Designing a minibinder against a Hymenobacter T9SS sorting domain protein

The target was the T9SS type A sorting domain-containing protein from Hymenobacter.

Target sequence: MRFSTTVLLFLTLLTGATSWAAPQTASHPKLTSYRATQVATPTPTLTVFPNPTRGQLTVQAVGLSGQGYKFRLANVLGREVRLLAFRPEQASEALAVDLSGLPAGLYFYSLLVNDKIVSTKRLTLQAD

Starting binder sequence: DNLSPAEIFKASIDYVDMLFRRNGGRPSAALARLIFKLMGMYAGLVRNYPDESDELERTLNRAADLYEKIMQ

The two are predicted to dock like this:
Amino acid sequence: MRFSTTVLLFLTLLTGATSWAAPQTASHPKLTSYRATQVATPTPTLTVFPNPTRGQLTVQAVGLSGQGYKFRLANVLGREVRLLAFRPEQASEALAVDLSGLPAGLYFYSLLVNDKIVSTKRLTLQAD
Amino acid sequence: DNLSPAEIFKASIDYVDMLFRRNGGRPSAALARLIFKLMGMYAGLVRNYPDESDELERTLNRAADLYEKIMQ
Repeated sequence: MRFSTTVLLFLTLLTGATSWAAPQTASHPKLTSYRATQVATPTPTLTVFPNPTRGQLTVQAVGLSGQGYKFRLANVLGREVRLLAFRPEQASEALAVDLSGLPAGLYFYSLLVNDKIVSTKRLTLQAD
Repeated sequence: DNLSPAEIFKASIDYVDMLFRRNGGRPSAALARLIFKLMGMYAGLVRNYPDESDELERTLNRAADLYEKIMQ
């Protein structure tokens, strides 16, 4: 159930009370540098154009390294409206995405690496 | 470049504010439901994200003020 990783993360954050209050409140202010070892593996760059778009969107990913990469588009309430997987054998890929059936407004798109959100950016869909 | 949870919340509230202004600043049940849902989604993050808590609180307070204006 690929869609649920992103939704579960938002829902967990929304409830706020489940995991965040007790074990992590102040004890481990680790600098990002120790987890920066994970950052030494390059994260792909995801770009979209045009932005704003009138419904025709190109989604370009570069720096793919054979992991499970996906493009996820969500509305402002976090409901997934598109999910597209990049081919694992490609070092870069551009996907054409048709959004003409969606309401105009603000959306958020994310890069997923192995079903975990690693970056999120805004997309504006204009009325056609 | 990459949006934090607080930046996503701010962008969403800015969007509702823009829609409210485009609606002539008039009461709107649809906008009120939208902003109420957004406030609910982000209300818990203040306690759980201390590095972002000031921005989340400012945005939550702004969202509450906007909600009251939309409701009249």

All structures and binding outcomes here were computed, and none was measured.

Mutant 1. With the binder edits I8→M and L60→Y, predicted affinity rose. In helix 1, I8 had rested on target F108 and T120; the longer, more flexible methionine kept both and reached target W20 as the binder shifted. Position 60, in helix 3, made no lasting contact before or after. Neither edit could be credited alone, and both entered the parent sequence, the best design so far.

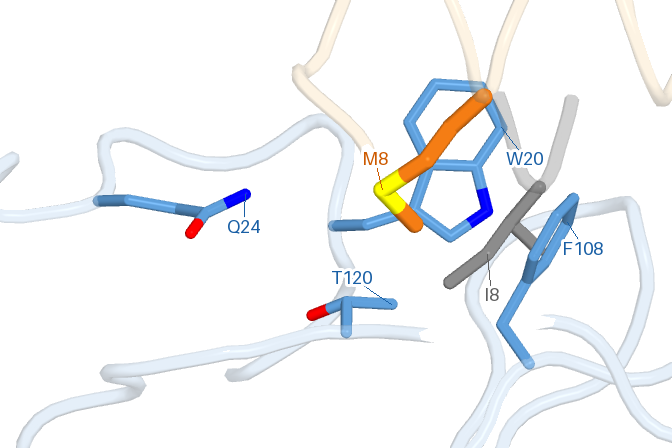
I8→M, with the old side chain in gray, the new one in orange and target W20, Q24, F108 and T120 in blue. Each close-up shows one of several predicted models, with close polar atoms joined by dashes; a bond that most other predictions lack is treated as absent in the text.

Mutant 2. M8→Q and I35→L left predicted affinity about the same. Glutamine, polar but similar in length to methionine, still lay against target F108 and T120 while losing W20, which suggested that the W20 contact mattered little. Position 35, in helix 2, stayed off the interface. The parent sequence was retained.

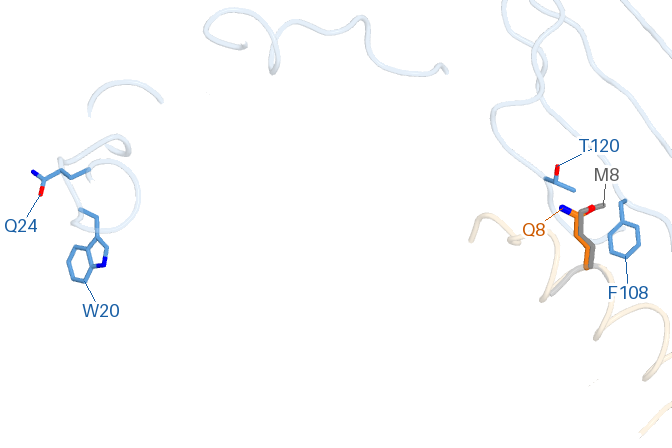
M8→Q beside target W20, Q24, F108 and T120.

Mutant 3. Together, G25→Y in a loop and E55→L in helix 3 were predicted to stabilize the complex. The binder moved on the target, but neither position touched it consistently in either form, so the contacts did not explain the gain. Both edits were carried forward.

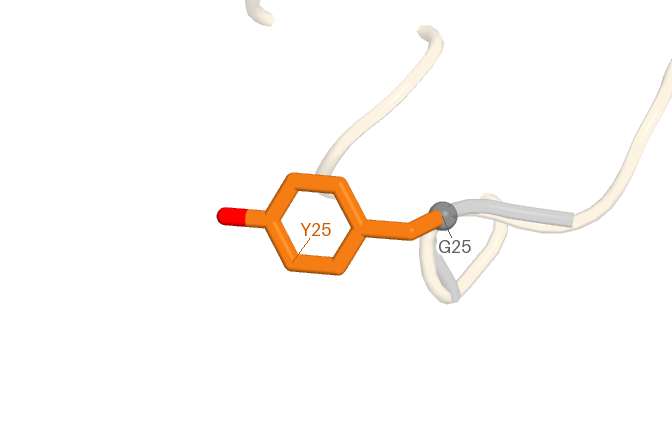
G25→Y, with the old binder laid onto the new pose and no target residue near enough to draw.

Mutant 4. After L38→Y and L45→F, both in helix 2, predicted affinity fell sharply. L38 had nestled against target V76 and L77, and L45 against target W20 and A21. The mutant could not be placed reliably on the target. A bulkier aromatic ring may have crowded either site, and both edits were dropped.

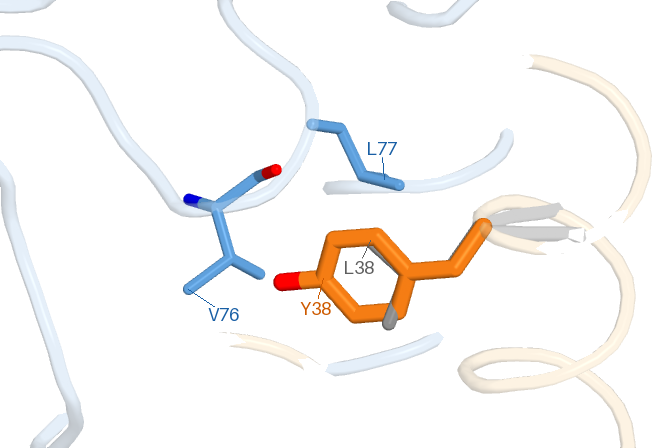
L38→Y near target V76 and L77, with the mutant laid onto the earlier pose.

Mutant 5. Y15→T with A30→S was predicted to destabilize the complex severely. The ring of Y15, in helix 1, had covered target G105 and L106, whereas the short threonine only grazed L106. In the shifted pose, binder S12 gained a hydrogen bond to the target V76 backbone, but L38 lost target V76 and M41 lost target L77. Position 30, in helix 2, made no regular contact, so the missing ring was the likelier cause. Neither edit was kept.

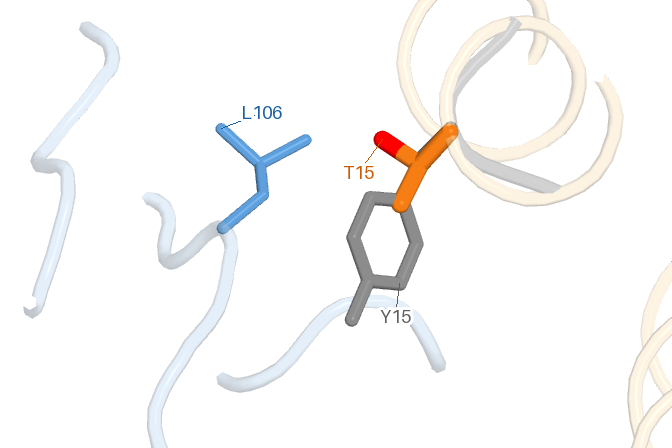
Y15→T beside target L106, with the old binder laid onto the new pose.

Mutant 6. M41→F and Y60→A made predicted affinity fall. In helix 2, M41 had touched target T18, W20 and L77; phenylalanine met L77 and G78 instead. The binder moved, its L45 left target W20 and A21, and A60 just brushed target L11. The rigid ring, the loss of tyrosine or both could have been responsible, and the parent sequence stood.

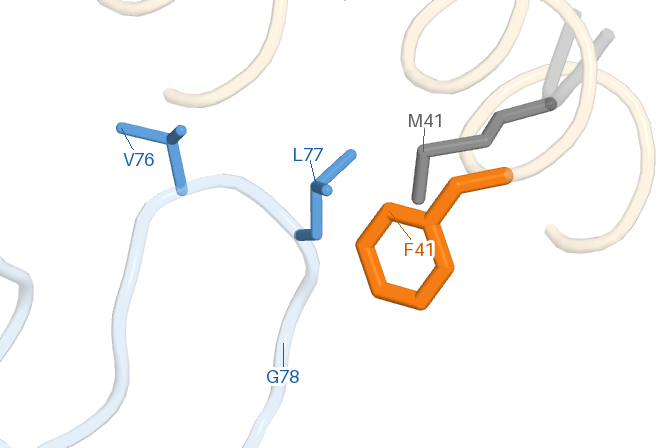
M41→F with target V76, L77 and G78, the old binder superposed on the new pose.

Mutant 7. When F9→Y and Y15→R were made in helix 1, predicted affinity fell steeply. F9 had only skimmed target W20, while Y15 had lain on target G105 and L106. No dependable pose emerged for the mutant, which was discarded. Like mutant 5, it suggested that this uncharged strand surface preferred a flat ring, although neither isolated position 15.

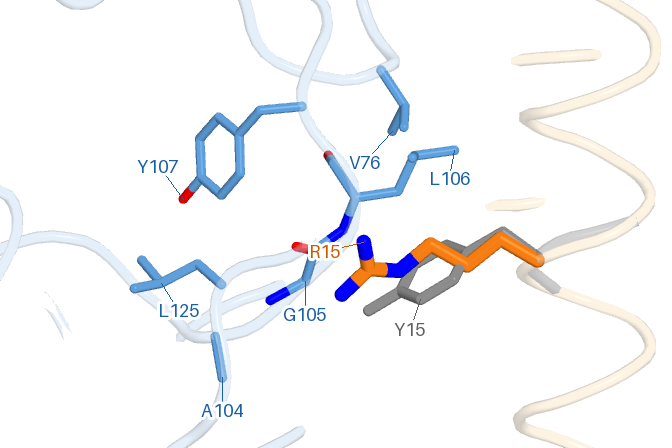
Y15→R laid onto the earlier pose, among target V76, A104, G105, L106, Y107 and L125.

Mutant 8. The pair D1→Y and R33→L was predicted to destabilize the complex greatly. The N-terminal D1 had lightly touched target T120 and K121, and tyrosine grazed only K121; position 33, in helix 2, had no stable partner. As the pose changed, binder S12 and L38 both lost target V76. Removing a negative charge near target K121 may have contributed, though that contact was faint. Both edits were set aside.

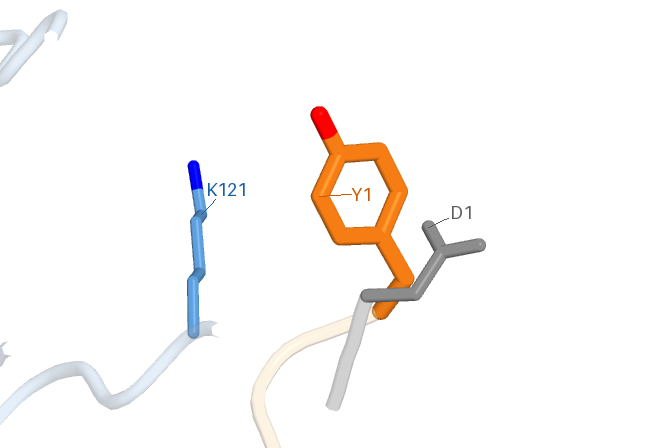
D1→Y next to target K121.

Mutant 9. A30→M and L38→F brought a large fall in predicted affinity and were not kept. Phenylalanine still met target V76 and L77, as leucine had, and position 30 remained out of contact. The binder shifted, however: F9 gained target W20, while S12 lost target V76 and M41 lost target L77. As in mutant 4, a ring at position 38 may have been too bulky to let its neighbors settle.

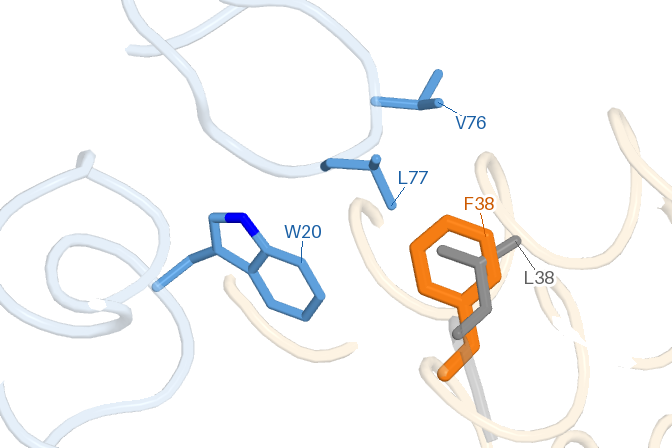
L38→F with target W20, V76 and L77.

Mutant 10. With L3→F and L31→F, predicted affinity fell far below that of the parent sequence, which was retained. In the N-terminal loop, F3 preserved leucine's backbone hydrogen bond to target T120 and its contacts with T120, K121 and R122, but lost F108. Binder L38 slipped off target V76, whose backbone gained a hydrogen bond from binder S12. Position 31, in helix 2, stayed clear of the target, pointing to a poorer fit at position 3.

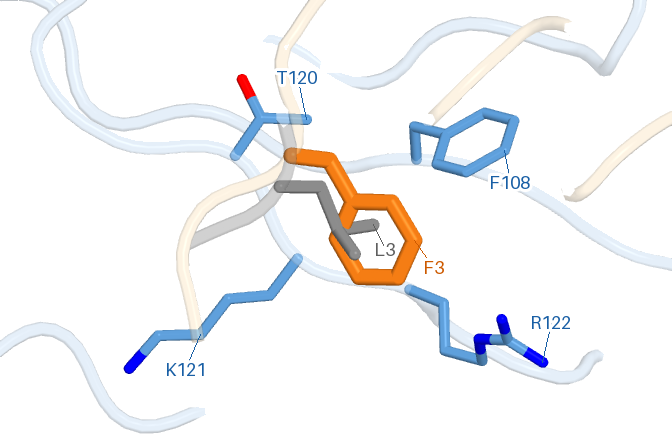
L3→F among target F108, T120, K121 and R122.

Mutant 11. Y49→H and A64→K were predicted to stabilize the complex. The loop residue Y49 had touched target A21 and hydrogen-bonded to the backbone of target W20 and A22. Histidine made no persistent contact, nor did either residue at position 64 in helix 3. In the new pose, M8 lost target W20, and M41 lost target T18 and W20. These losses did not explain the gain, but suggested that this stretch of the target was dispensable. Both edits joined the parent sequence.

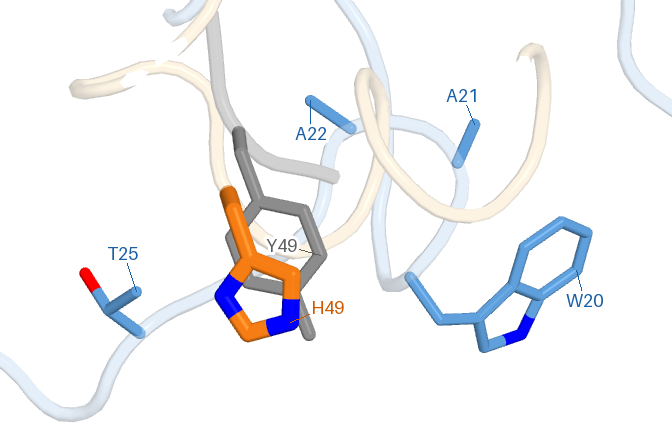
Y49→H with target W20, A21, A22 and T25.

Mutant 12. N48→D, at the end of helix 2, and P50→I, in the following loop, had little effect on predicted affinity. Although the pose moved, neither position engaged the target before or after, which may be why a new charge and the loss of a proline were tolerated. The edits were not adopted.

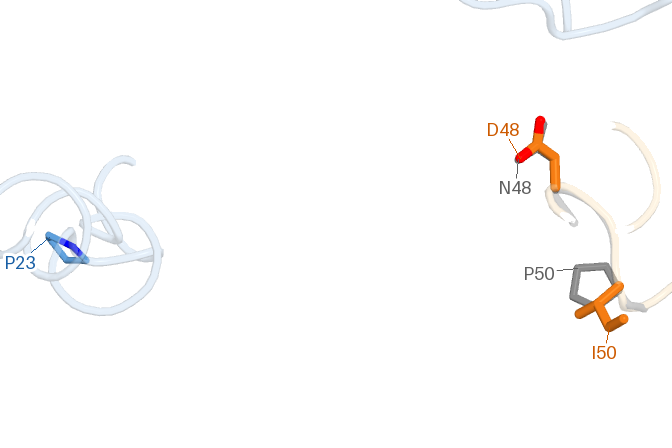
N48→D and P50→I with target P23.

Mutant 13. Combining N2→H with S12→I was predicted to destabilize the complex strongly. In the N-terminal loop, N2 had leaned on target S119 and hydrogen-bonded to the T120 backbone; histidine touched both but lacked the bond. In helix 1, S12 had met target V76, and isoleucine added W20 and F108. The shifted binder gained further contacts with target T18 and W20, but its L38 lost target V76 and L77. The extra packing apparently could not offset these losses, and neither edit was kept.

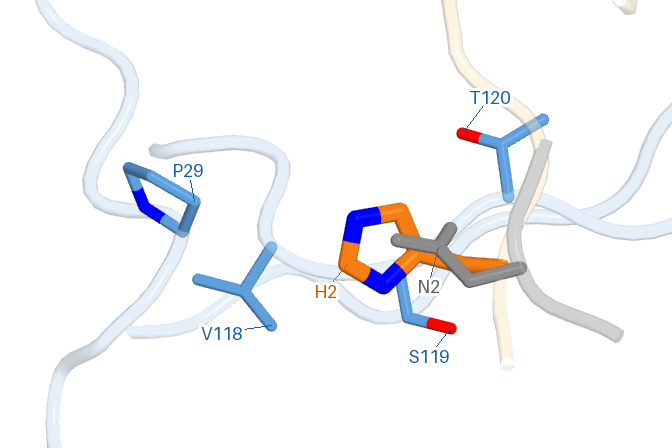
N2→H with target P29, V118, S119 and T120, the old binder laid onto the new pose.

Mutant 14. After M41→L and V46→K in helix 2, predicted affinity was essentially unchanged. Methionine had pressed on target L77, whereas leucine, in a shifted pose, only brushed V76 and L77. Position 46 stayed out of contact. Close packing at position 41 thus seemed unnecessary, and the parent sequence remained as it was.

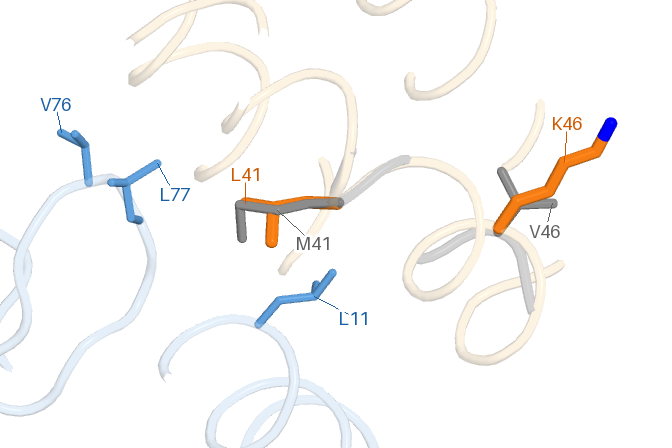
M41→L and V46→K with target L11, V76 and L77, the old binder superposed on the new pose.

Mutant 15. A11→V and K37→A were predicted neither to stabilize nor to destabilize the complex appreciably. In helix 1, A11 had touched target F108; the larger valine also reached L106 and R122, but binder L3 lost its packing against target T120 and R122 as the pose moved. In helix 2, alanine preserved lysine's contact with target L77. Gains and losses may have cancelled, and the edits were left out.

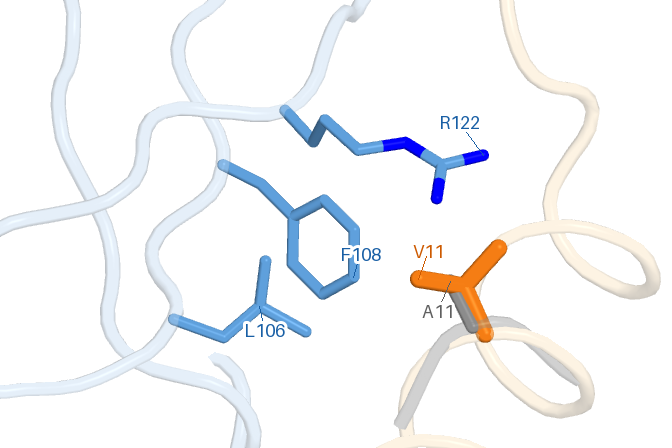
A11→V beside target L106, F108 and R122.

Mutant 16. With M8→I and M41→F, predicted affinity held roughly level, and the parent sequence stood. Isoleucine kept target F108 and T120 and added L14, while phenylalanine kept target L77 and added V7 and L11. In the altered pose, target V76 exchanged binder S12 and L38 for Y15. This tolerance hinted that position 60 had mattered in mutants 1 and 6, though the surrounding sequences differed.

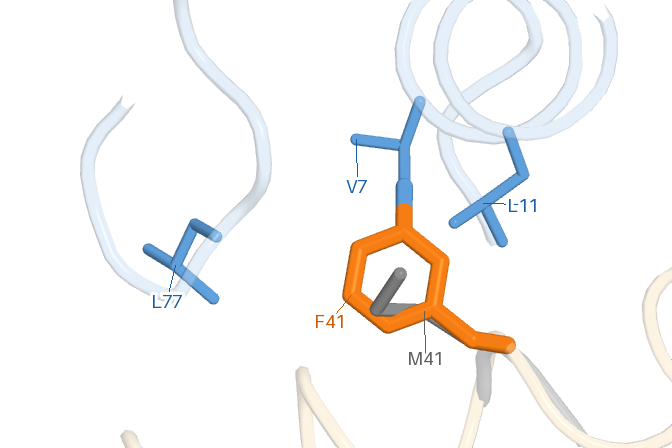
M41→F with target V7, L11 and L77, the old binder laid onto the new pose.

Mutant 17. E7→D and M41→L produced no clear change in predicted affinity. Position 7, in helix 1, kept its charge and stayed off the interface. The binder shifted, and leucine at 41 met target W20 in place of L77, again suggesting an adaptable position. Neither edit was carried forward.

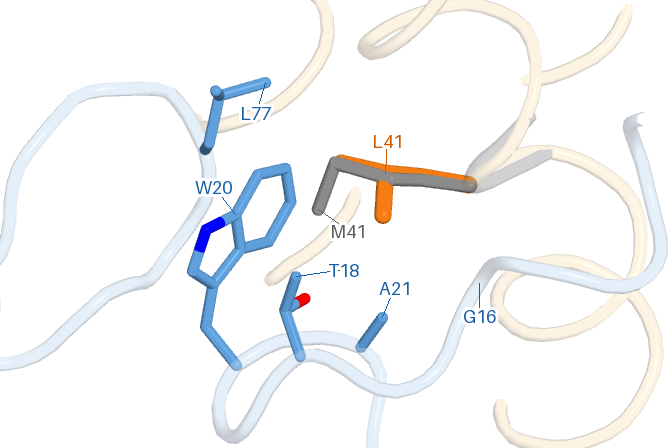
M41→L with target G16, T18, W20, A21 and L77, the old binder superposed on the new pose.

Mutant 18. D1→W and L34→A were predicted to destabilize the complex markedly. Tryptophan, like aspartate, only skimmed target T120 and K121. In helix 2, L34 had sat against target L77, which the small alanine scarcely reached. The binder moved: M8 and F9 gained target W20, S12 hydrogen-bonded to the target V76 backbone, and L38 lost V76. Thinner hydrophobic cover, the lost N-terminal charge or both may have been to blame. The mutant was discarded.

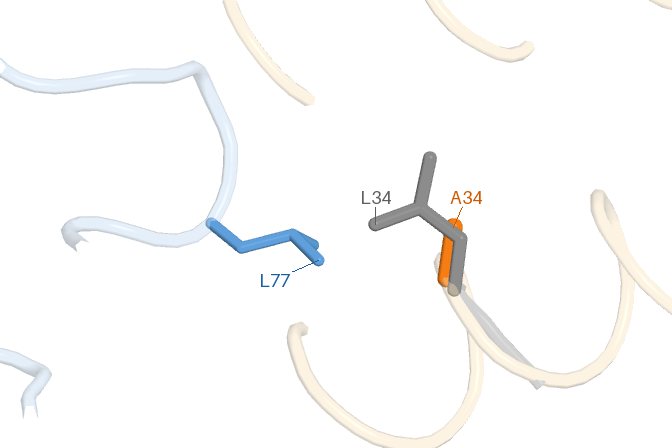
L34→A beside target L77, with the old binder laid onto the new pose.

Mutant 19. With N2→W and S12→L, predicted affinity fell sharply. Tryptophan stayed against target S119 and hydrogen-bonded to it, but gave up asparagine's bond to the T120 backbone. Leucine at 12 added target F108 to serine's V76 contact. In the shifted pose, Y15 gained target V76, while L38 lost target V76 and L77. As in mutant 13, added bulk may have displaced helix 2, and the edits were dropped.

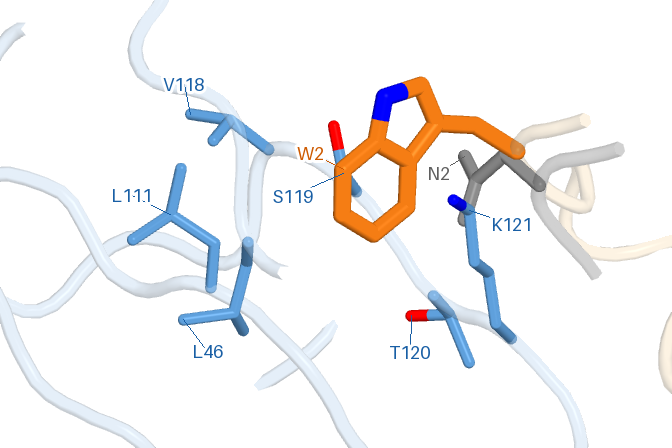
N2→W among target L46, L111, V118, S119, T120 and K121.

The best design was mutant 11, which carried I8→M, G25→Y, Y49→H, E55→L, L60→Y and A64→K. Its predicted affinity was far above that of the starting binder, and its interface was modelled with confidence.

Final binder sequence: DNLSPAEMFKASIDYVDMLFRRNGYRPSAALARLIFKLMGMYAGLVRNHPDESDLLERTYNRAKDLYEKIMQ

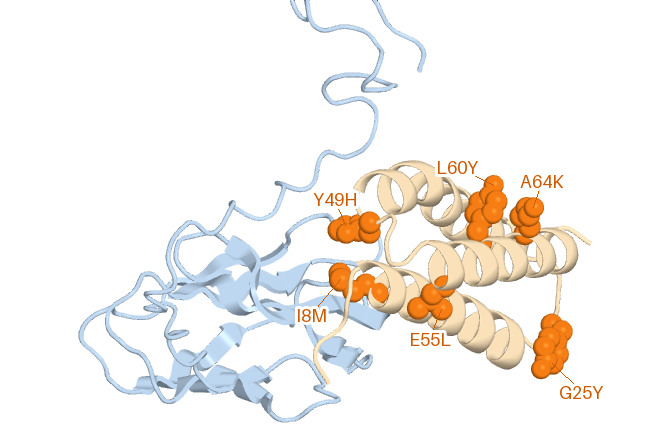
The whole final complex, with the target in pale blue, the binder in pale orange and the side chains that differ from the start as orange spheres.

The predictions favored a binder that held the target's strands and its hydrophobic V76–L77 loop together. Along the strands, they favored a compact hydrogen-bonding asparagine at binder position 2 and a leucine at 3, both bonded to the target T120 backbone, with the leucine reaching target F108. They also favored an aromatic Y15 over target G105 and L106. Around the loop, they favored a small S12 and leucines at 34 and 38. Binder positions 8, 11, 37 and 41 lined the interface but tolerated substitution.

The changes to avoid, by these predictions, were rings at 1, 2, 3 or 38, larger aliphatic side chains at 12, loss of the ring at 15 and truncation at 34. Because edits came in pairs, each preference remained an inference. Extra contact with target W20 brought no consistent predicted benefit, and of the retained edits only M8 touched the target steadily in the final model, so positions outside the interface also deserved attention.